Reshaping a nanobody against a HicB antitoxin

Target, a HicB family type II antitoxin from Enterobacterales (possibly a single domain): MRIKMKVQNIMVVAGLPAVISYEPEIGMFRGKFLGLSGYCDFISDSIQGLQDEGEISLHEYLEDCSASGIEPYAGQEKLLQIT

Starting binder, a nanobody: EVQLVESGGGLVQAGDSLRLSCTASGRTFGIRNMAWFRQAPGKEREFVSVIYIRVGLTDYADSVRGRFSISADSAKNTVYLQMNSLKPEDTAVYYCAVANSYRVVTTYEESEFAHWGQGTQVTVSS

Predicted structure:
Amino acid sequence: MRIKMKVQNIMVVAGLPAVISYEPEIGMFRGKFLGLSGYCDFISDSIQGLQDEGEISLHEYLEDCSASGIEPYAGQEKLLQIT
Amino acid sequence: EVQLVESGGGLVQAGDSLRLSCTASGRTFGIRNMAWFRQAPGKEREFVSVIYIRVGLTDYADSVRGRFSISADSAKNTVYLQMNSLKPEDTAVYYCAVANSYRVVTTYEESEFAHWGQGTQVTVSS
């Protein structure tokens, strides 16, 4: 039996893993955070720019989750009791 | 809260130019994308242009590409729309909008934009 493994371009941004892809139509790199309960991504033309943009994007995501009462991380999900 | 104020609209003749401004104030931390939309009488609001302020990436609707130019002054939280070679079909209320600050704008649909200005009227006569 042969096991096929897919390798992704992972970068650590603001202490969290993000998948990095190149968007050729616009000539930019896109990062998307992994392990979040929601969708949080960022864009830049450089690796250092991805670090900076990702930090800002994550901060804003966490602020919004806090204001909305939403758990920001998928790995910390619990059964919700609706009372 | 973010507040957006557009200015620079008016009445002009076909072939003329106008420059619109939009200034963001209030909670402007994390603003990444500012865009222009427009709504002609009896039509749905449509995308015109967007700028990614810090990286300088710009994009335009096909109907305005080559005639309109978007730029930003990030120190003032202000974006501009330079509108050249105006046509009567450019007549609309022009709205400034700010995208969600943690998601890359991909479709330019209204739902990707969280805060909107009041609009400024642009009228282009024949």

The site spanned an acidic helix on the target, bearing Glu53, Glu60 and Asp64, and a neighboring stretch of strand and loop from Tyr39 to Ile43. The nanobody's CDR1 faced the helix, CDR2 reached toward the target's Ile26, Met28 and Ile43, and CDR3 lay along the target's Asp41. Numbering is sequential along each chain and follows no antibody scheme.

All structures and binding changes here were computed, not measured. Each design was compared with the parent sequence, meaning the best one up to that point.

The first design combined V55S and V104K, and predicted affinity decreased sharply. The binder's Val55 had rested on the target's Met28 and Ser44, and its Val104 on Asp41, Phe42 and Ile43. No reliable pose emerged, but polar side chains plausibly suited these largely greasy spots poorly.

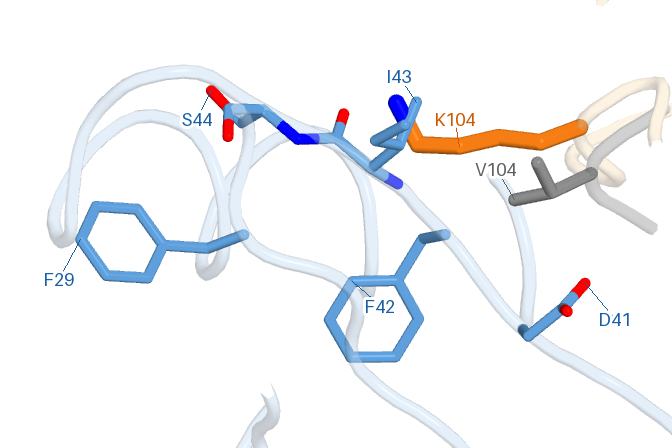
V104K overlaid on the parent's pose near the target's Asp41, Phe42 and Ile43, with the old side chain gray, the new one orange and target residues blue. Here and below, any dashes link polar atoms that lie close in one sampled model; some don't hold up in repeat predictions, and the text doesn't count them.

R32Y with V55D was also expected to hurt badly. Arg32 in CDR1 had formed a salt bridge with the target's Glu53 and a hydrogen bond to its Asp41 backbone. The model could not place this variant confidently. Removing a positive charge and adding a negative one probably clashed with such an acidic site.

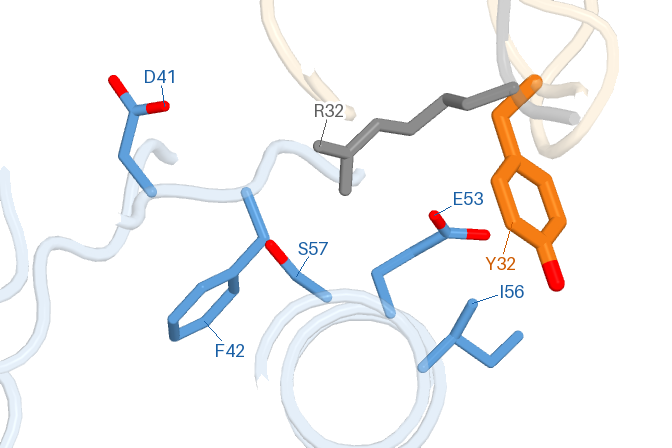
R32Y overlaid on the parent's pose near the target's Asp41, Glu53 and Ser57.

Predicted binding was reduced by R54H, R103I and V104F together. The binder's Arg54 had paired with the target's Glu53 and its Arg103 had leaned on Tyr39, but neither replacement kept a steady contact. Phe104, perhaps too bulky for the valine's place, only grazed the target's Arg30, and the pose shifted.

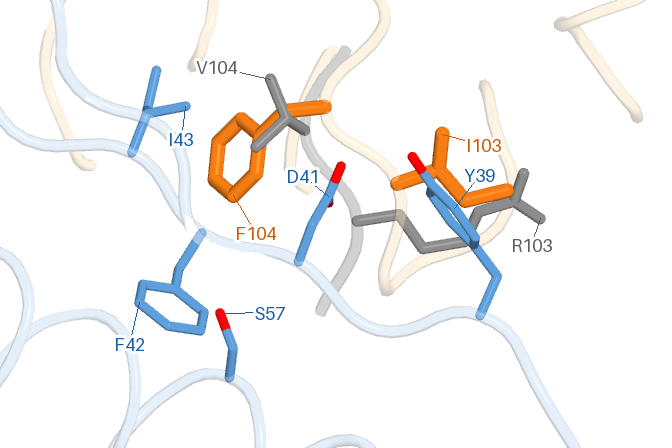
V104F and R103I beside the target's Tyr39, Asp41, Phe42 and Ile43.

Y102N with R103I was computed to be strongly unfavorable. Tyr102 in CDR3 had lain against the target's Ser57, Glu60, Tyr61 and Asp64 while pairing backbones with Asp41. Asparagine could hardly cover the same surface, although the paired change and an uncertain pose left the cause open.

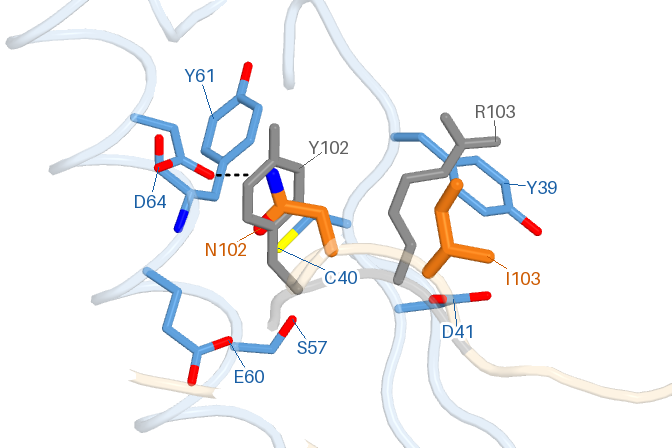
Y102N and R103I with the target's Tyr39, Asp41, Glu60, Tyr61 and Asp64.

Y52M alone was expected to reduce affinity greatly. Tyr52 in CDR2 had packed against the target's Ile43, and with methionine no dependable pose was found. The rigid ring may have supplied a shape that a flexible chain could not.

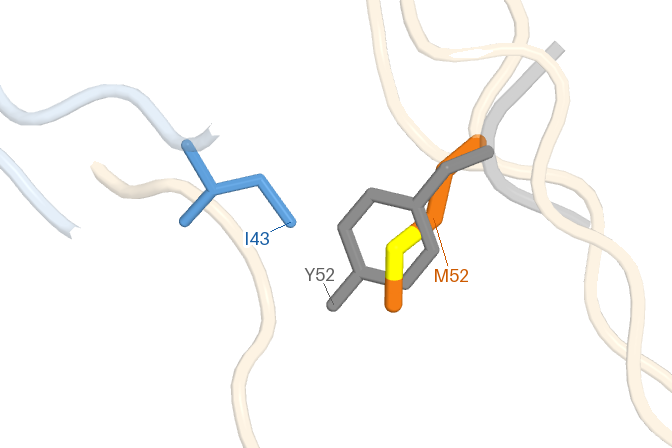
Y52M next to the target's Ile43.

With S101L, predicted affinity increased. Ser101 in CDR3 had hydrogen bonded to the target's Glu60, whereas leucine merely brushed Tyr39. The pose shifted, however, and the binder's Arg27 and Arg32 formed salt bridges with the target's Asp64 and Glu60, while Arg32 released the Asp41 backbone. The benefit probably came from this repositioning. The design became the parent sequence.

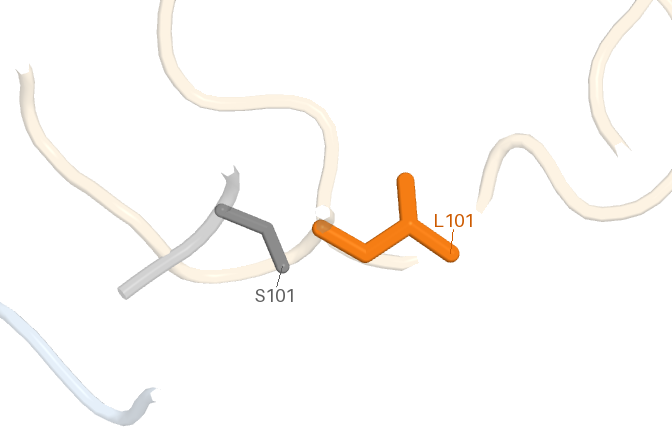
S101L, with the old binder overlaid on the new pose and no target residue near enough to draw.

N100D plus T106I, both in CDR3, was expected to enhance affinity. Asp100 lay against the target's Tyr39 as asparagine had, and Ile106 kept threonine's contact with Glu23 but not with Arg30. The binder's Arg32 gained a hydrogen bond to the target's Ser57. These contacts did not clearly explain the gain. Both changes were carried forward.

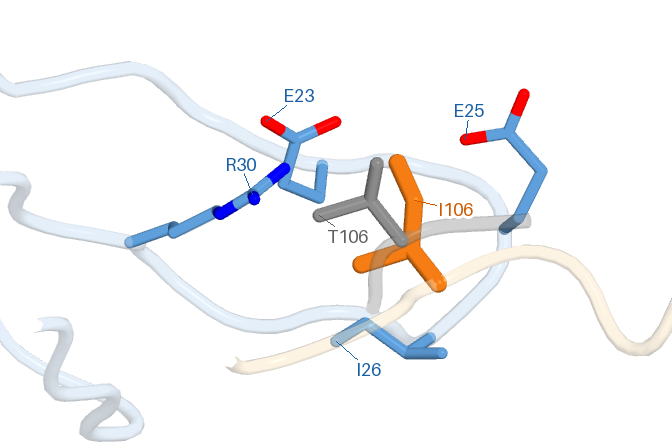
T106I near the target's Glu23, Ile26 and Arg30.

R103K left predicted binding essentially unchanged. Lysine packed on the target's Tyr39 as arginine had, suggesting that either long, positive side chain could serve. The parent sequence kept arginine.

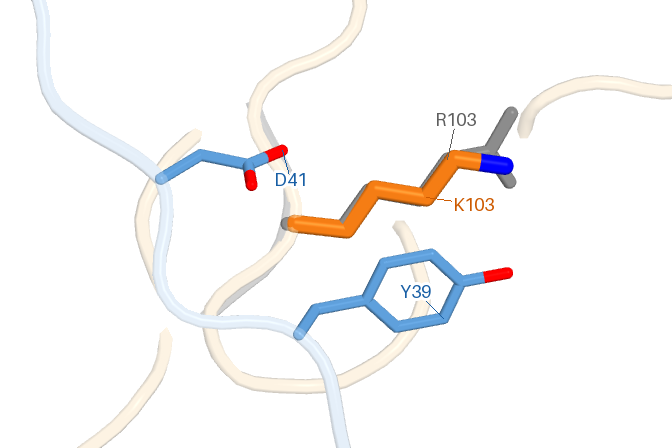
R103K beside the target's Tyr39 and Asp41.

D100P, Y102H and I106T together were computed to be about neutral. The binder's Pro100 still touched the target's Tyr39, and Thr106 regained Arg30. His102 lost contact with Glu60 but held on to Tyr39, Tyr61, Asp64 and the Asp41 backbone. A smaller aromatic ring seemed tolerable, at least in this combination. None of the changes was kept.

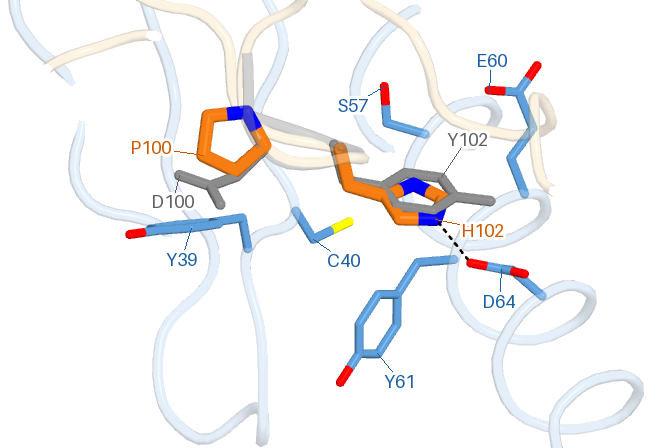
Y102H and D100P with the target's Tyr39, Glu60, Tyr61 and Asp64.

Predicted binding was improved by F29V, Y102F and V104I. Val29 in CDR1 settled against the target's Glu60, which phenylalanine had only skimmed in the parent. Phe102 gave up the tyrosine's hydrogen bonds to Glu60 and Asp64 but kept its packing and backbone pairing, so the hydroxyl appeared dispensable. Ile104, slightly larger than valine, extended its packing to the target's Arg30 and Phe42. No single change could be credited, and all three entered the parent sequence.

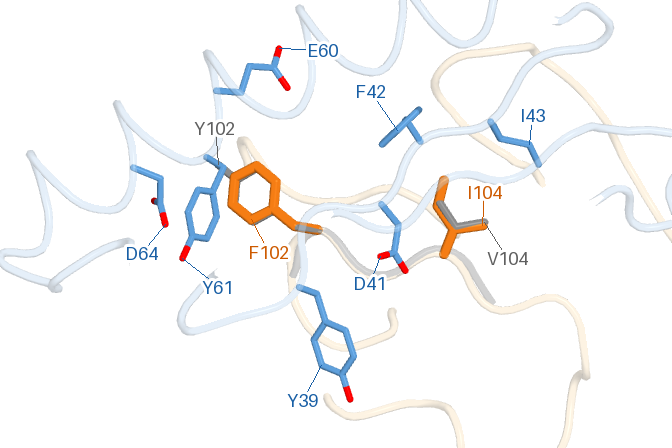
Y102F and V104I among the target's Tyr39, Asp41, Phe42, Ile43 and Tyr61.

R27F with F102I brought a steep decrease in predicted affinity. The pair removed the binder's Arg27, the salt bridge partner of the target's Asp64, along with the ring at 102. No trustworthy pose resulted, and either loss could have been responsible.

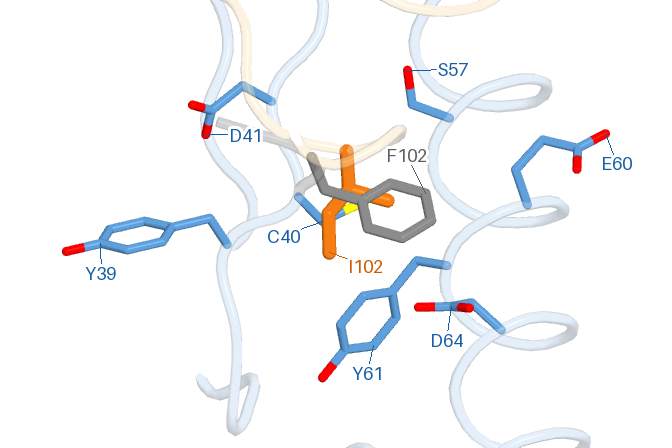
F102I with the target's Tyr39, Asp41, Glu60, Tyr61 and Asp64.

The combination of F102I, R103Y and I104Q was computed to be highly unfavorable. The binder's Ile102 kept the backbone pairing but no longer reached the target's Tyr39 or Asp64, while Tyr103 stayed on Tyr39. Gln104 lost the backbone hydrogen bonds to the target's Arg30 and Asp41, suggesting a poorer seat for CDR3 along the strands.

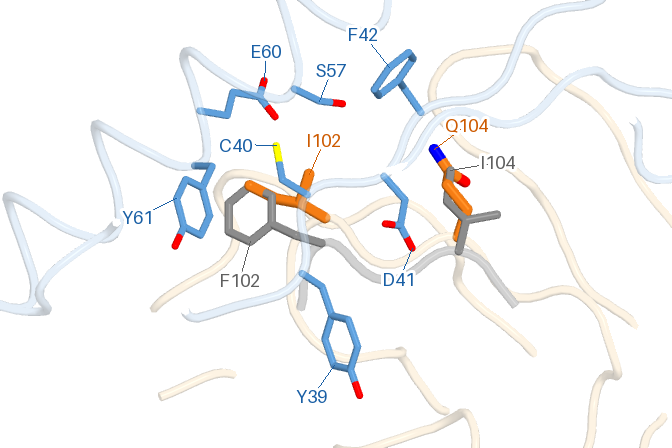
F102I and I104Q near the target's Tyr39, Asp41, Phe42 and Tyr61.

L57R and R103S together were expected to hurt. Leu57 in CDR2 had packed on the target's Ile26 and Met28. Arginine kept Met28, hydrogen bonded to the Ile26 backbone and formed a salt bridge with Asp45, and the binder's Ser103 still touched Tyr39. But its Ile104 lost the backbone bonds to the target's Arg30 and Asp41, which may have outweighed the new polar contacts.

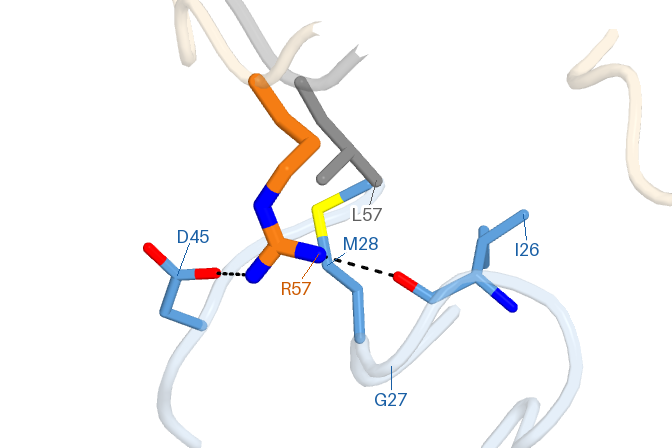
L57R near the target's Ile26, Met28 and Asp45.

F102L on its own reduced predicted affinity. Leucine preserved the backbone pairing with the target's Asp41 and packed on Ser57, Glu60 and Tyr61, but let go of Tyr39 and Asp64. This was the cleanest sign that greasiness alone was insufficient at binder position 102, where a flat ring seemed to bridge loop and helix better.

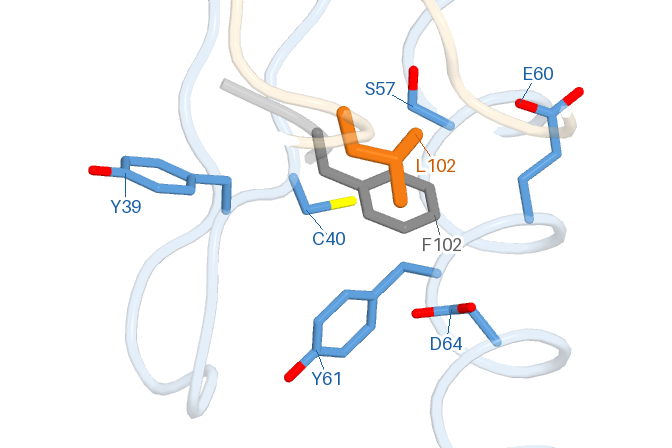
F102L with the target's Tyr39, Ser57, Glu60, Tyr61 and Asp64.

For F102Y with R103G, predicted binding was greatly reduced. The binder's Tyr102 restored the hydrogen bonds to the target's Glu60 and Asp64, but Gly103 made only glancing contact with Tyr39, and Ile104 slipped off Arg30 and Phe42. Since earlier parents had carried tyrosine, glycine was the likelier cause, perhaps by loosening the loop.

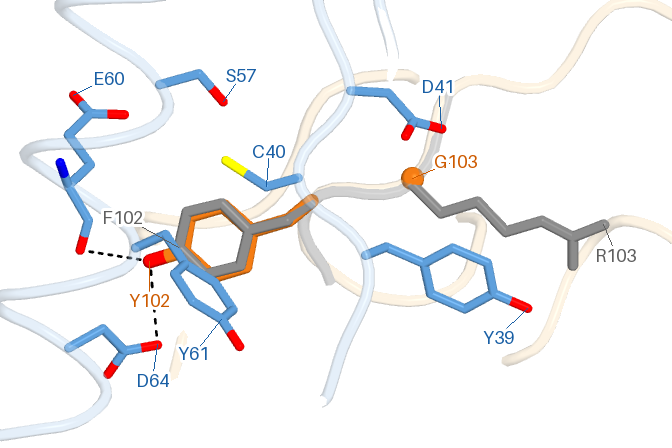
F102Y and R103G beside the target's Tyr39, Asp41, Glu60 and Asp64.

R32E, L101I and F102Y were together expected to reduce affinity severely. The binder's Arg32 had bonded to the target's Ser57 and Glu60, whereas Glu32 put a negative charge beside Glu60. Ile101 remained peripheral and Tyr102 kept the ring's packing, so charge repulsion was the most plausible explanation.

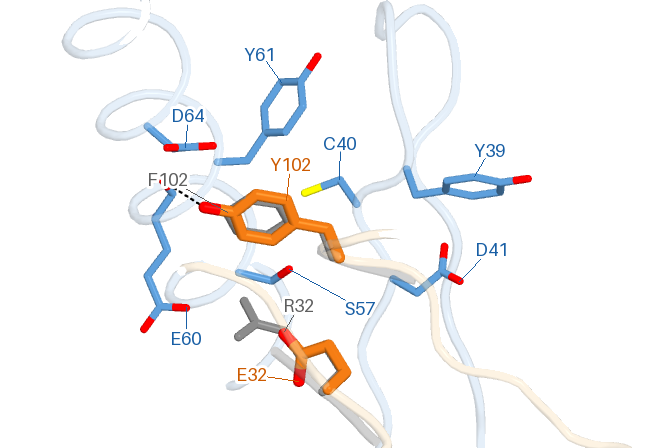
F102Y and R32E with the target's Asp41, Ser57, Glu60 and Asp64.

Predicted affinity decreased substantially with R103N, I104M and Y108D. The binder's Asn103 stayed on the target's Tyr39, but Met104 no longer packed against Arg30 or Phe42, and Asp108 lost tyrosine's faint touch on Ile26. In CDR2, Tyr52 came away from the target's Ile26 and Ile43, and Leu57 from Met28. The damage appeared to spread across the hydrophobic patch.

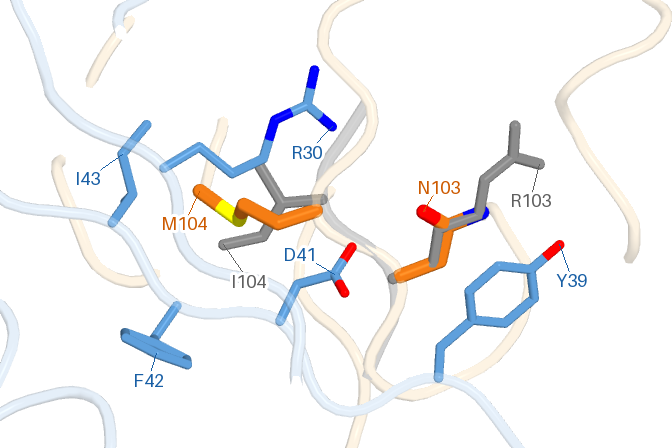
I104M and R103N near the target's Arg30, Tyr39, Phe42 and Ile43.

D100V with I106R was computed to be unfavorable. The binder's Val100 kept the contact with the target's Tyr39. Arg106 retained isoleucine's packing and added a salt bridge with the target's Glu23, but both it and the binder's Arg103 now sat close to the target's Arg30. That crowding of positive charge may have cost more than the bridge returned.

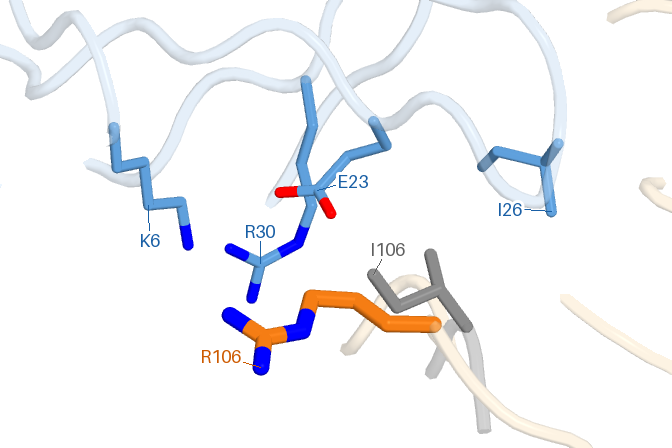
I106R near the target's Glu23 and Arg30.

The best design overall carried F29V, N100D, S101L, Y102F, V104I and T106I. Its modelled interface was confident, and its predicted binding was far better than that of the starting nanobody.

Final sequence: EVQLVESGGGLVQAGDSLRLSCTASGRTVGIRNMAWFRQAPGKEREFVSVIYIRVGLTDYADSVRGRFSISADSAKNTVYLQMNSLKPEDTAVYYCAVADLFRIVITYEESEFAHWGQGTQVTVSS

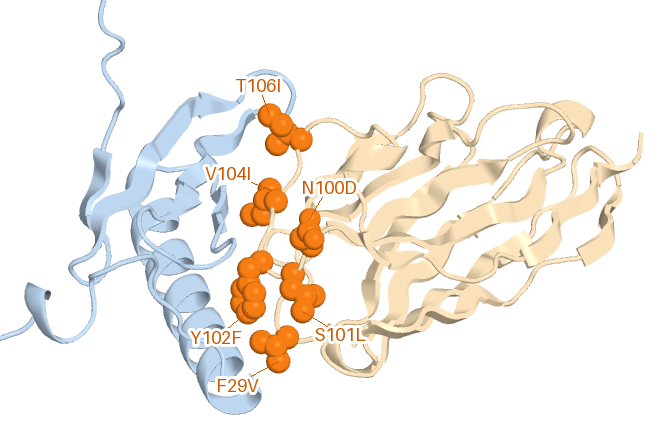
The final complex, with the target pale blue, the binder pale orange and side chains that differ from the start as orange spheres.

Against this target, the predictions favored a CDR3 held along Asp41 by backbone hydrogen bonds. Binder position 102 did best with an aromatic ring reaching from the target's Tyr39 to its helix, and position 104 with a compact, branched hydrophobe against Phe42 and Ile43. Arginine or lysine suited 103, where every other substitution came in a design that fared worse, though never as the only change. Leucine was preferred to serine at 101, apparently for its effect on the pose.

Around that core, the predictions favored binder arginines at 27, 32 and 54 facing the target's Asp64, Glu60 and Glu53, and Tyr52, Val55 and Leu57 covering its Ile26, Met28 and Ile43. Of these, only Tyr52 was tested alone. The things to avoid were losing that ring or the one at 102, placing acids near the acidic helix, putting polar or oversized side chains on the hydrophobic patch, and adding positive charge beside the target's Arg30.